Client: Which surface of the target does this nanobody cover?

Consultant: It covers a largely helical face and an adjoining loop of a colicin immunity domain-containing protein from Streptomyces, where charged side chains mix with hydrophobic ones. All structures and binding changes here are computed, not measured.

Client: The target sequence is: MNDKAARPRHWKTAREVPEGSGAGMQLDLMRRLSRAEIRPGRFAKQWLDARRKALNEGERIGDHLCRALNQVFYALDEYAIDPAFREDGDTTDAELLDIVNRTLARIDGTGMK

The starting nanobody is: ELQLVESGGGLVQAGGSLTVSCAASGRTIDGLTLGWSRQAPGKERELVAGISYAGRTYYADSVKGRFTISRDNAKNTLYLQMNSLKPEDTAMYYCAARDLGVDLKKLGEAAEYWGQGTQVTVSG

Folding the sequences together gives this model.
């Protein structure tokens, strides 16, 4: 069987996750936000699109990576994508960036540097 | 493909209660923003209630305190509990869904999926 055509979409660690996967896109977007290469509002929209792709394609990831990505997922629910609807208590751009940076550090295990 | 099917509509007396349900099939509602809109004869469709993928809720002023939206991801079902019903609540009630996060007040315009509707008639 052709391995490319039949490969399971199961990855334990971030290093194993292909760039073209939904999970890979989520990780790439988080790194781009950390480097200020994408604005927080655009990040939020695209990151949620990538999560939908992961779910639709049946991707499965290890528990540690799953819990890390879930932190970003639930933070985005408190983040107002359209600034016109921003309310007191909503996650700010700065708070979202902080959550993403701390999540990347946990994923990489080397973020203490 | 996501399909949404409403049920539980009917005739009820003013002051009464009714629960309408929206059963989803074809894919999970986990990660979806969900809501209920209604349309009375001769009126434009209006968003009544919304619920985010993390459980935050929105209610139109006309139903606040009387209606409760909820979701059960394990049963793949969205609910609307309607209490203290009034004749002006008479409408076709539609389930709505969107894959992406959206400000809940905009769900009526941003929804990507709709059910066929269930009729709620409040006599009184």
């Amino acid at each position: 069987m052709n391995d490319k055509a039949a490969r399971p979409r199961h990855w334990k660690t971030a290093r194993e996750v292909p760039e073209g996967s939904g999970a890979g896109m989520q990780l790439d977007l988080m790194r781009r936000l950390s480097r200020a290469e994408i604005r927080p509002g655009r990040f939020a929209k695209q990151w949620l699109d990538a999560r939908r792709k992961a779910l639709n394609e049946g991707e499965r990831i290890g528990d540690h990576l799953c819990r890390a990505l879930n932190q970003v997922f639930y933070a985005l629910d408190e983040y107002a994508i359209d600034p016109a609807f921003r309310e007191d208590g909503d996650t700010t751009d700065a708070e979202l960036l902080d959550i993403v940076n701390r999540t990347l550090a946990r994923i990489d295990g080397t973020g203490m540097k | 493909e996501l399909q949404l099917v409403e049920s539980g509509g009917g005739l009820v007396q003013a002051g009464g209660s009714l629960t309408v349900s929206c059963a989803a099939s074809g894919r999970t509602i986990d990660g979806l923003t969900l809501g209920w809109s209604r349309q009375a004869p001769g009126k434009e469709r209006e968003l009544v209630a919304g619920i985010s993928y993390a459980g935050r809720t929105y209610y139109a002023d006309s139903v606040k305190g009387r209606f409760t939206i909820s979701r059960d991801n394990a049963k793949n079902t969205l609910y609307l509990q309607m209490n203290s019903l009034k004749p002006e609540d008479t409408a076709m009630y539609y389930c709505a869904a969107r894959d992406l996060g959206v400000d809940l007040k905009k769900l009526g315009e941003a929804a990507e999926y709709w059910g066929q509707g269930t009729q709620v008639t409040v006599s009184g």

Numbering runs sequentially along each chain, with no antibody scheme. In the binder's CDR3, Lys106 forms a salt bridge with target Asp82 and rests against Phe85. Is Lys106Phe a gain, a loss or neutral for binding?

Consultant: A predicted loss against the template, meaning the best design so far. No reliable pose emerges, but phenylalanine cannot form a salt bridge, which may be the cost.

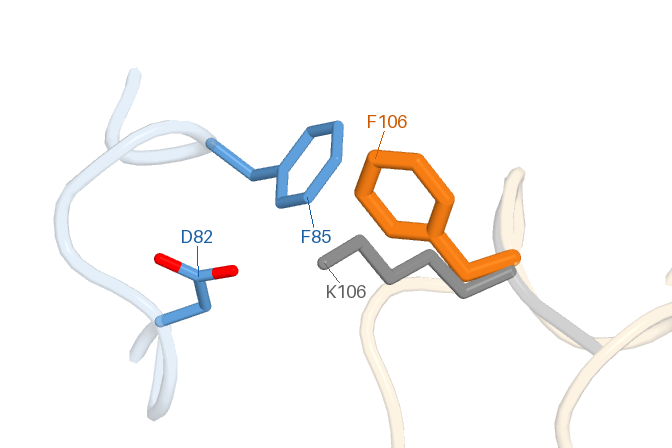
Lys106Phe is overlaid on the template pose, with the old side chain gray, the new one orange, and target Asp82 and Phe85 blue. Each close-up shows one of several predicted models, with close polar atoms joined by dashes; the discussion ignores those that don't recur across predictions.

Client: In CDR2, Tyr53 lies against target Phe73 and Asp77 and hydrogen-bonds to their backbone. True or false: Tyr53Asn would impair recognition.

Consultant: True, as modelled. The variant's placement is uncertain, though small, polar asparagine probably covers Phe73 poorly.

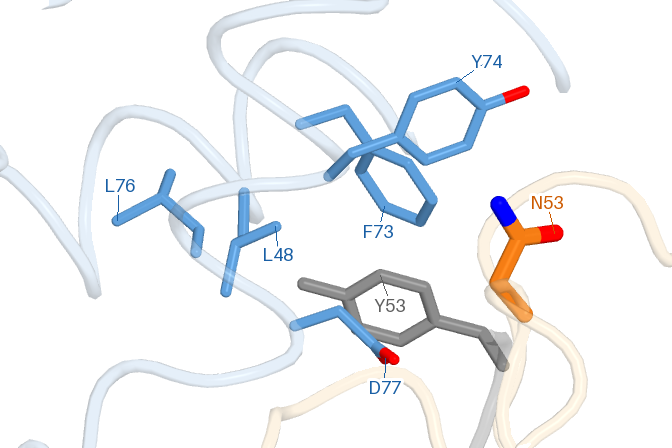
Tyr53Asn is shown with target Leu48, Phe73, Tyr74, Leu76 and Asp77.

Client: Its neighbour Ser52 hydrogen-bonds to target Asp77. Would I regret ordering Ser52Lys?

Consultant: Probably; predicted binding gets worse, with no dependable pose. Lysine complements the aspartate's charge but may be too long to replace serine's close hydrogen bond.

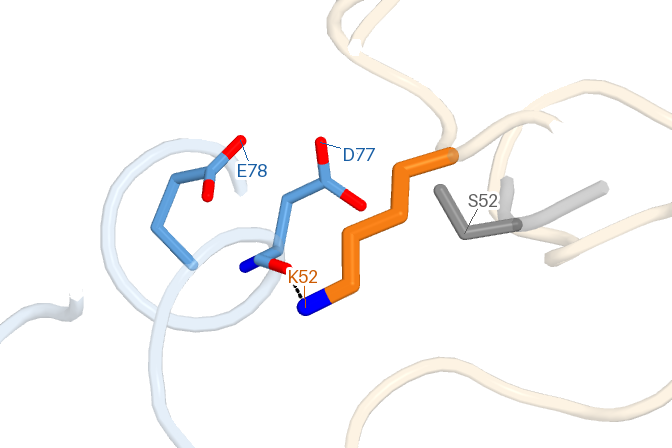
Ser52Lys appears beside target Asp77 and Glu78.

Client: Leu100 in CDR3 touches target Leu48 and Asp49. How would you label Leu100Arg?

Consultant: A computed loss. Its contacts cannot be assigned, but a long, charged side chain may be hard to accommodate here, even near an aspartate.

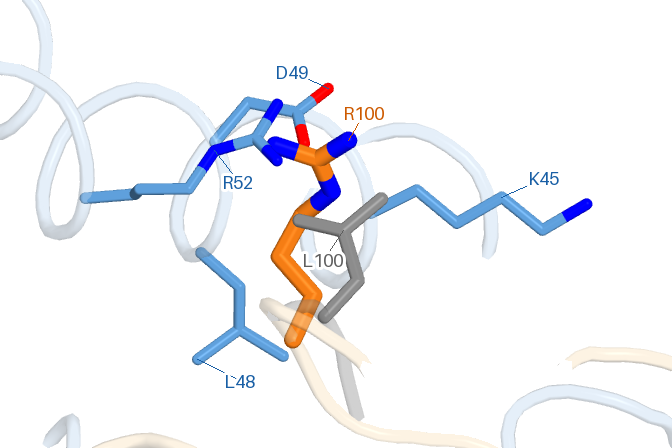
Leu100Arg is overlaid on the template pose near target Lys45, Leu48, Asp49 and Arg52.

Client: Arg56 in CDR2 hydrogen-bonds to the backbone of target Asp77. Is it true that Arg56Tyr would impair recognition?

Consultant: Yes, recognition is expected to suffer. The pose is unresolved; tyrosine may lack the flexible reach and positive charge that suit this acidic patch.

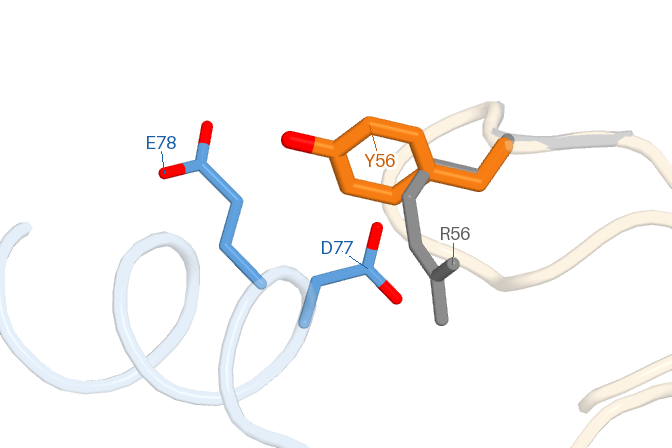
Arg56Tyr is laid onto the template pose beside target Asp77 and Glu78.

Client: Back to binder Tyr53, which sits on target Phe73 and Asp77. Is Tyr53His an order I'd regret?

Consultant: Probably; modelled binding weakens, and no trustworthy pose results. Histidine keeps a ring but is more polar, suggesting that a ring alone is insufficient.

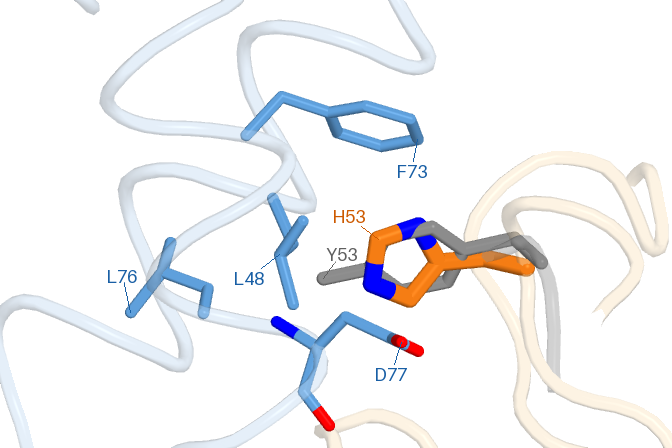
Tyr53His is shown among target Leu48, Phe73, Leu76 and Asp77.

Client: Asp99 in CDR3 leans on target Arg52 and forms a salt bridge with it. Gain, loss or neutral for Asp99Trp?

Consultant: A predicted loss, without a clear binding arrangement. Giving up the charge pair and adding bulk could both contribute.

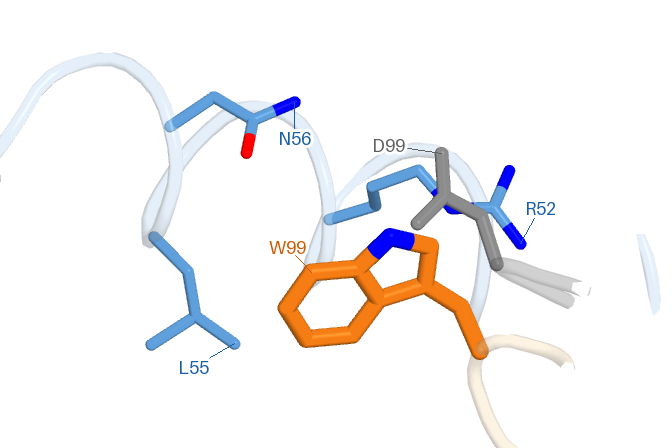
Asp99Trp appears with target Arg52, Leu55 and Asn56.

Client: Take binder Leu100 again, against target Leu48 and Asp49. True or false: Leu100Ile would impair recognition.

Consultant: True in the prediction. No reliable contacts are available to explain it, though branching closer to the backbone might crowd the loop.

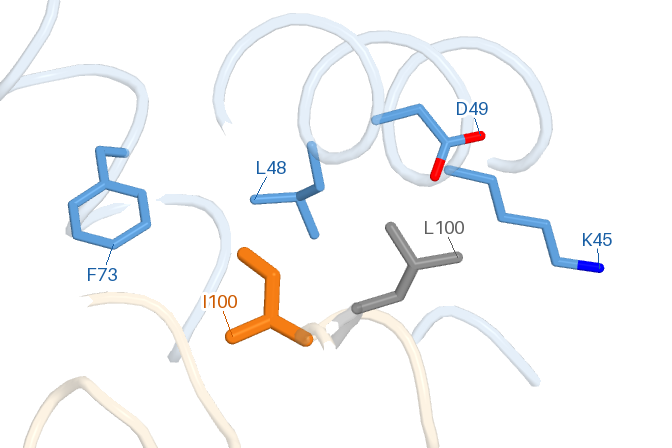
Leu100Ile is overlaid on the template pose near target Lys45, Leu48, Asp49 and Phe73.

Client: Ala54 in CDR2 nestles against target Tyr74 and Asp77. Would I regret Ala54Ile?

Consultant: Likely so; computed binding declines. The pose is uncertain, but the space may simply be too tight for isoleucine.

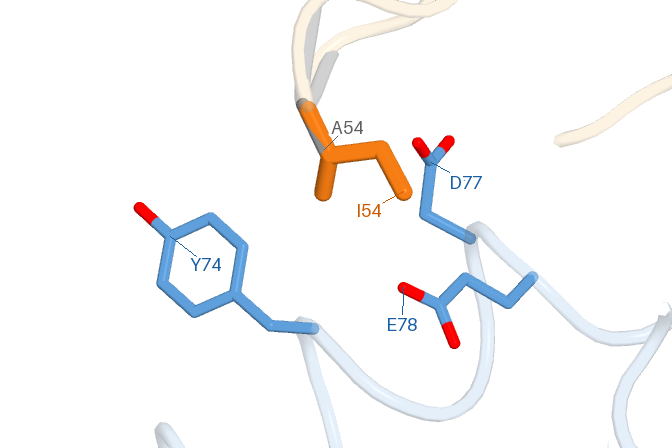
Ala54Ile is laid onto the template pose beside target Tyr74, Asp77 and Glu78.

Client: Glu112 in CDR3 only grazes target Arg52. Which label fits Glu112Tyr?

Consultant: Loss, as modelled, with no settled pose. So faint a contact explains little, although longer-range attraction to the arginine might matter.

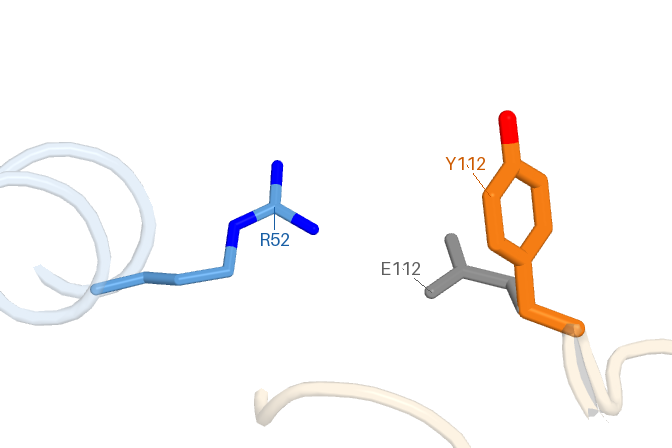
Glu112Tyr is overlaid on the template pose near target Arg52.

Client: Suppose I say that Leu100Trp, replacing the binder leucine on target Leu48 and Asp49, impairs recognition. True?

Consultant: True, by prediction, and the variant cannot be placed with confidence. As with arginine and isoleucine, limited room is a plausible reason. The starting design remains the template.

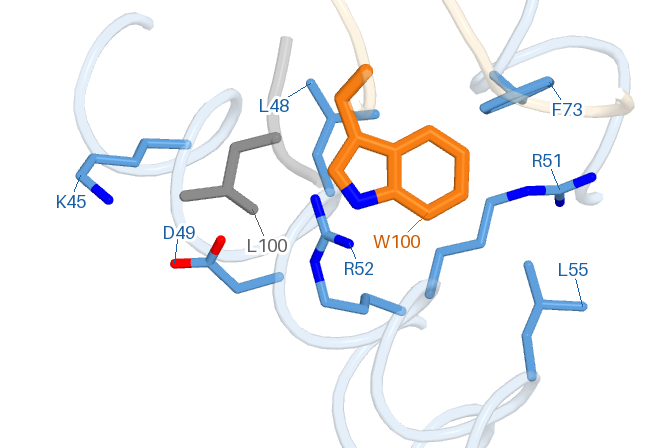
Leu100Trp is shown with target residues including Lys45, Leu48, Asp49 and Arg52.

Client: Asp103 in CDR3 rests on Phe85 in the target's loop. Would I regret ordering Asp103Ser?

Consultant: No, it improves predicted binding, and this design becomes the template. Ser103 lies against target Glu87, and the pose shifts. Binder Asp30 gains a salt bridge to target Arg51, while binder Tyr53 adds hydrogen bonds to the backbone of target Leu76 and, through its own backbone, to Asp77. Binder Asp99 no longer packs against target Arg52, and binder Leu100 leaves target Leu48 and Asp49. Removing a negative charge beside an acidic loop probably eases repulsion.

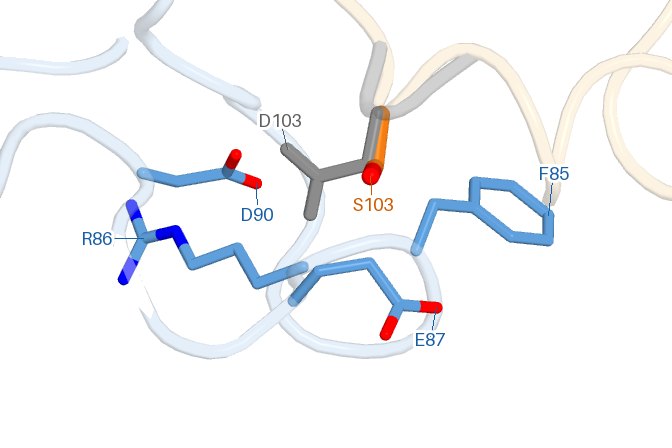
Asp103Ser is shown with the old binder laid onto the new pose, near target Phe85, Arg86, Glu87 and Asp90.

Client: In this template, Arg98 of CDR3 just brushes target Phe85. Is Arg98His a gain, a loss or neutral?

Consultant: A computed loss. Histidine makes no consistent contact with the target. Arginine's length and charge probably suit the acidic loop better.

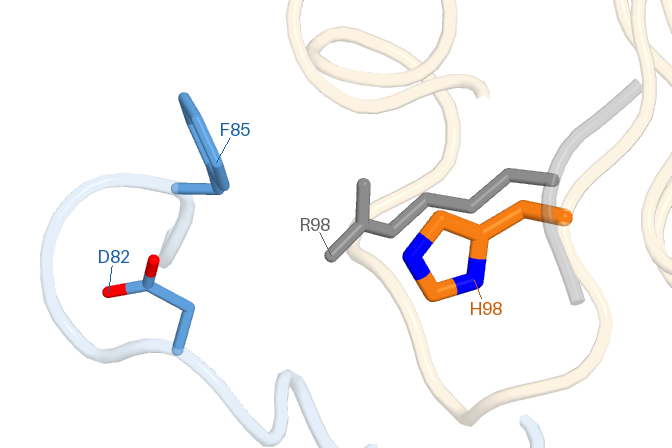
Arg98His appears with target Asp82 and Phe85.

Client: Binder Ala54 touches target Tyr74 and Asp77, and its backbone hydrogen-bonds to that aspartate. True or false: Ala54Thr would impair recognition.

Consultant: True, as predicted. Threonine touches the same residues plus target Phe73 and hydrogen-bonds to Asp77, but binder Arg56 loses its bond to the Asp77 backbone. Together with the isoleucine result, this suggests that a larger, branched side chain disturbs the local fit.

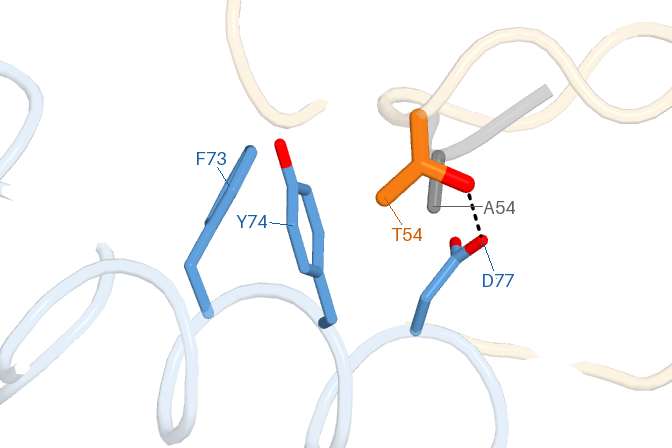
Ala54Thr is shown against target Phe73, Tyr74 and Asp77.

Client: Ala110 in CDR3 sits against target Phe85. Is Ala110Val something I'd regret?

Consultant: Probably; expected binding gets worse. Valine still meets Phe85, and binder Leu100 regains target Leu48. However, binder Val102 comes off Phe85, and binder Lys106 loses the salt bridge it makes with target Glu87 in the template. The extra bulk seems to displace its neighbours.

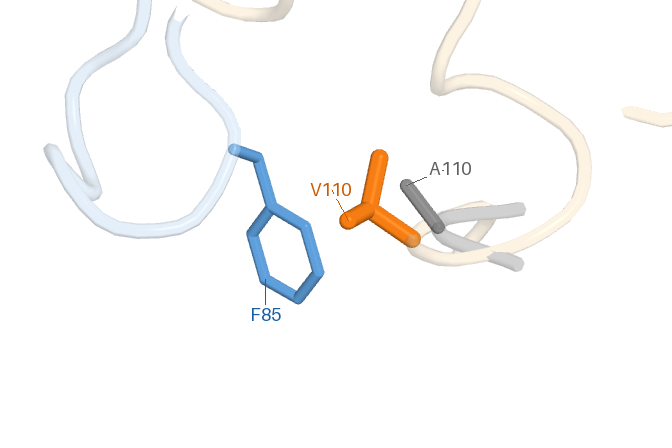
Ala110Val appears beside target Phe85.

Client: Binder Tyr53 now hydrogen-bonds to the backbone of target Phe73, Leu76 and Asp77, lies against Phe73 and Asp77, and bonds to Asp77 through its own backbone. How would you label Tyr53Phe?

Consultant: A predicted gain, so it joins Ser103 in the template. Phenylalanine gives up the bonds to the target's backbone, keeps its own backbone bond to Asp77, and contacts target Leu48, Phe73, Leu76 and Asp77. This patch apparently prefers a nonpolar group, which also fits the asparagine and histidine results.

Elsewhere, binder Ala54 reaches target Phe73, and binder Asp30 loses its salt bridge to target Arg51. Like charges also separate, which may help: binder Arg27 from target Arg52, and binder Asp99 from target Asp49.

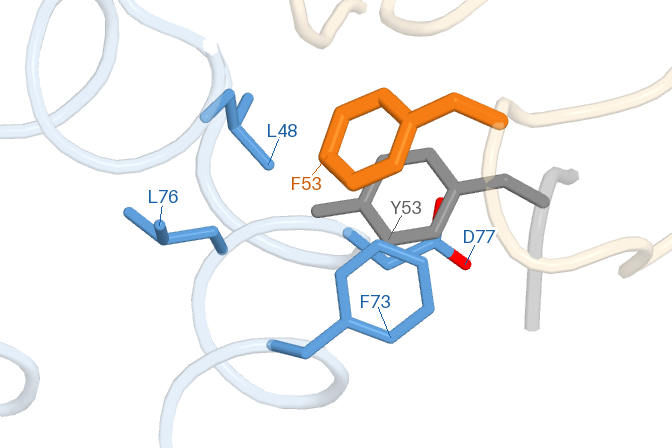
Tyr53Phe is shown among target Leu48, Phe73, Leu76 and Asp77.

Client: Binder Leu100 now rests on target Lys45 and Ile81. True or false: Leu100Gly would impair recognition.

Consultant: False; predicted recognition improves greatly, and glycine enters the template. It only skims target Leu48 and Ile81. Binder Asp30 recovers its salt bridge to target Arg51, binder Arg27 settles against target Arg52 despite their like charges, and binder Ala54 leaves target Phe73. These contacts hardly explain so large a gain. Glycine may relieve crowding or let CDR3 bend more favorably, consistent with the losses for arginine, isoleucine and tryptophan in the starting design.

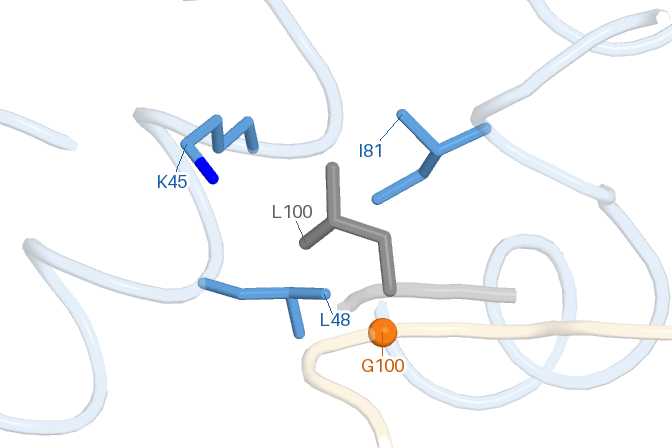
Leu100Gly appears with target Lys45, Leu48 and Ile81.

Client: Binder Phe53 now touches target Phe73, Leu76 and Asp77, with its backbone still bonded to Asp77. Would I regret ordering Phe53Leu?

Consultant: No, modelled binding improves, and the substitution is kept. Leucine holds the backbone bond and fits against target Leu48, Phe73 and Asp77, while binder Ala54 regains Phe73. In CDR1, Thr28 trades contact with target Arg52 for a hydrogen bond to target Asn56, and binder Asp30 meets Arg52 while losing its bridge to target Arg51. Hydrophobic fit seems to matter more here than aromaticity.

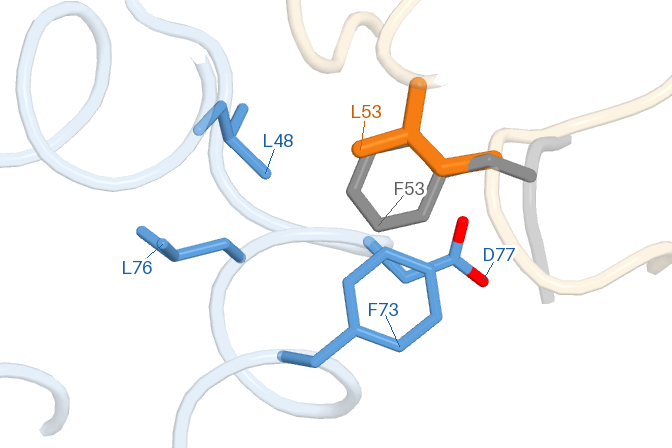
Phe53Leu is shown among target Leu48, Phe73, Leu76 and Asp77.

Client: Which design ranks highest overall?

Consultant: The one carrying Tyr53Leu, Leu100Gly and Asp103Ser, whose predicted binding is far better than the start's and whose interface is modelled with confidence. Its sequence is: ELQLVESGGGLVQAGGSLTVSCAASGRTIDGLTLGWSRQAPGKERELVAGISLAGRTYYADSVKGRFTISRDNAKNTLYLQMNSLKPEDTAMYYCAARDGGVSLKKLGEAAEYWGQGTQVTVSG

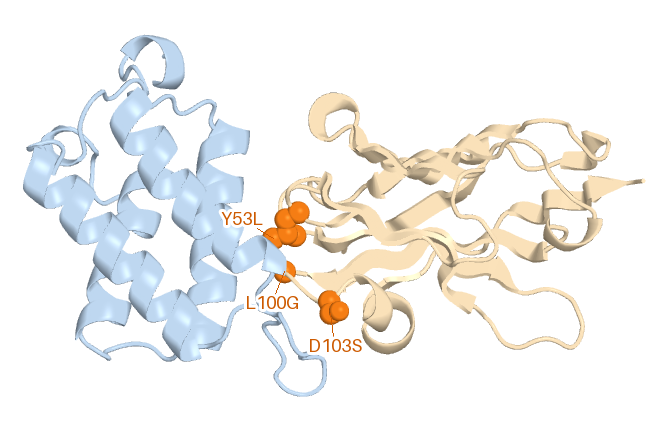
The whole final complex shows the target in pale blue and the binder in pale orange, with orange spheres marking Tyr53Leu, Leu100Gly and Asp103Ser.

Client: So what does this target want from a binder?

Consultant: The predictions favor a CDR2 that surrounds target Asp77, with a short hydrogen-bonding serine at binder position 52, a small alanine at 54 and a salt-bridging arginine at 56. Position 53 does best with a nonpolar side chain against target Leu48 and Phe73, and leucine leads those tried.

In CDR3, they favor glycine at 100 and a small, neutral serine at 103. Binder Arg98 and Lys106 pair with target Asp82 and Glu87 respectively, binder Val102 and Ala110 cover target Phe85, and binder Asp99 pairs with target Lys45. CDR1 adds contacts around target Arg52 and Asn56, though no substitution tests them.

The predictions argue against polar side chains at binder position 53, bulk at 52, 54, 100 or 110, and a negative charge at 103. They also disfavor swapping the charged residues at 56, 98, 99, 106 or 112 for aromatic ones.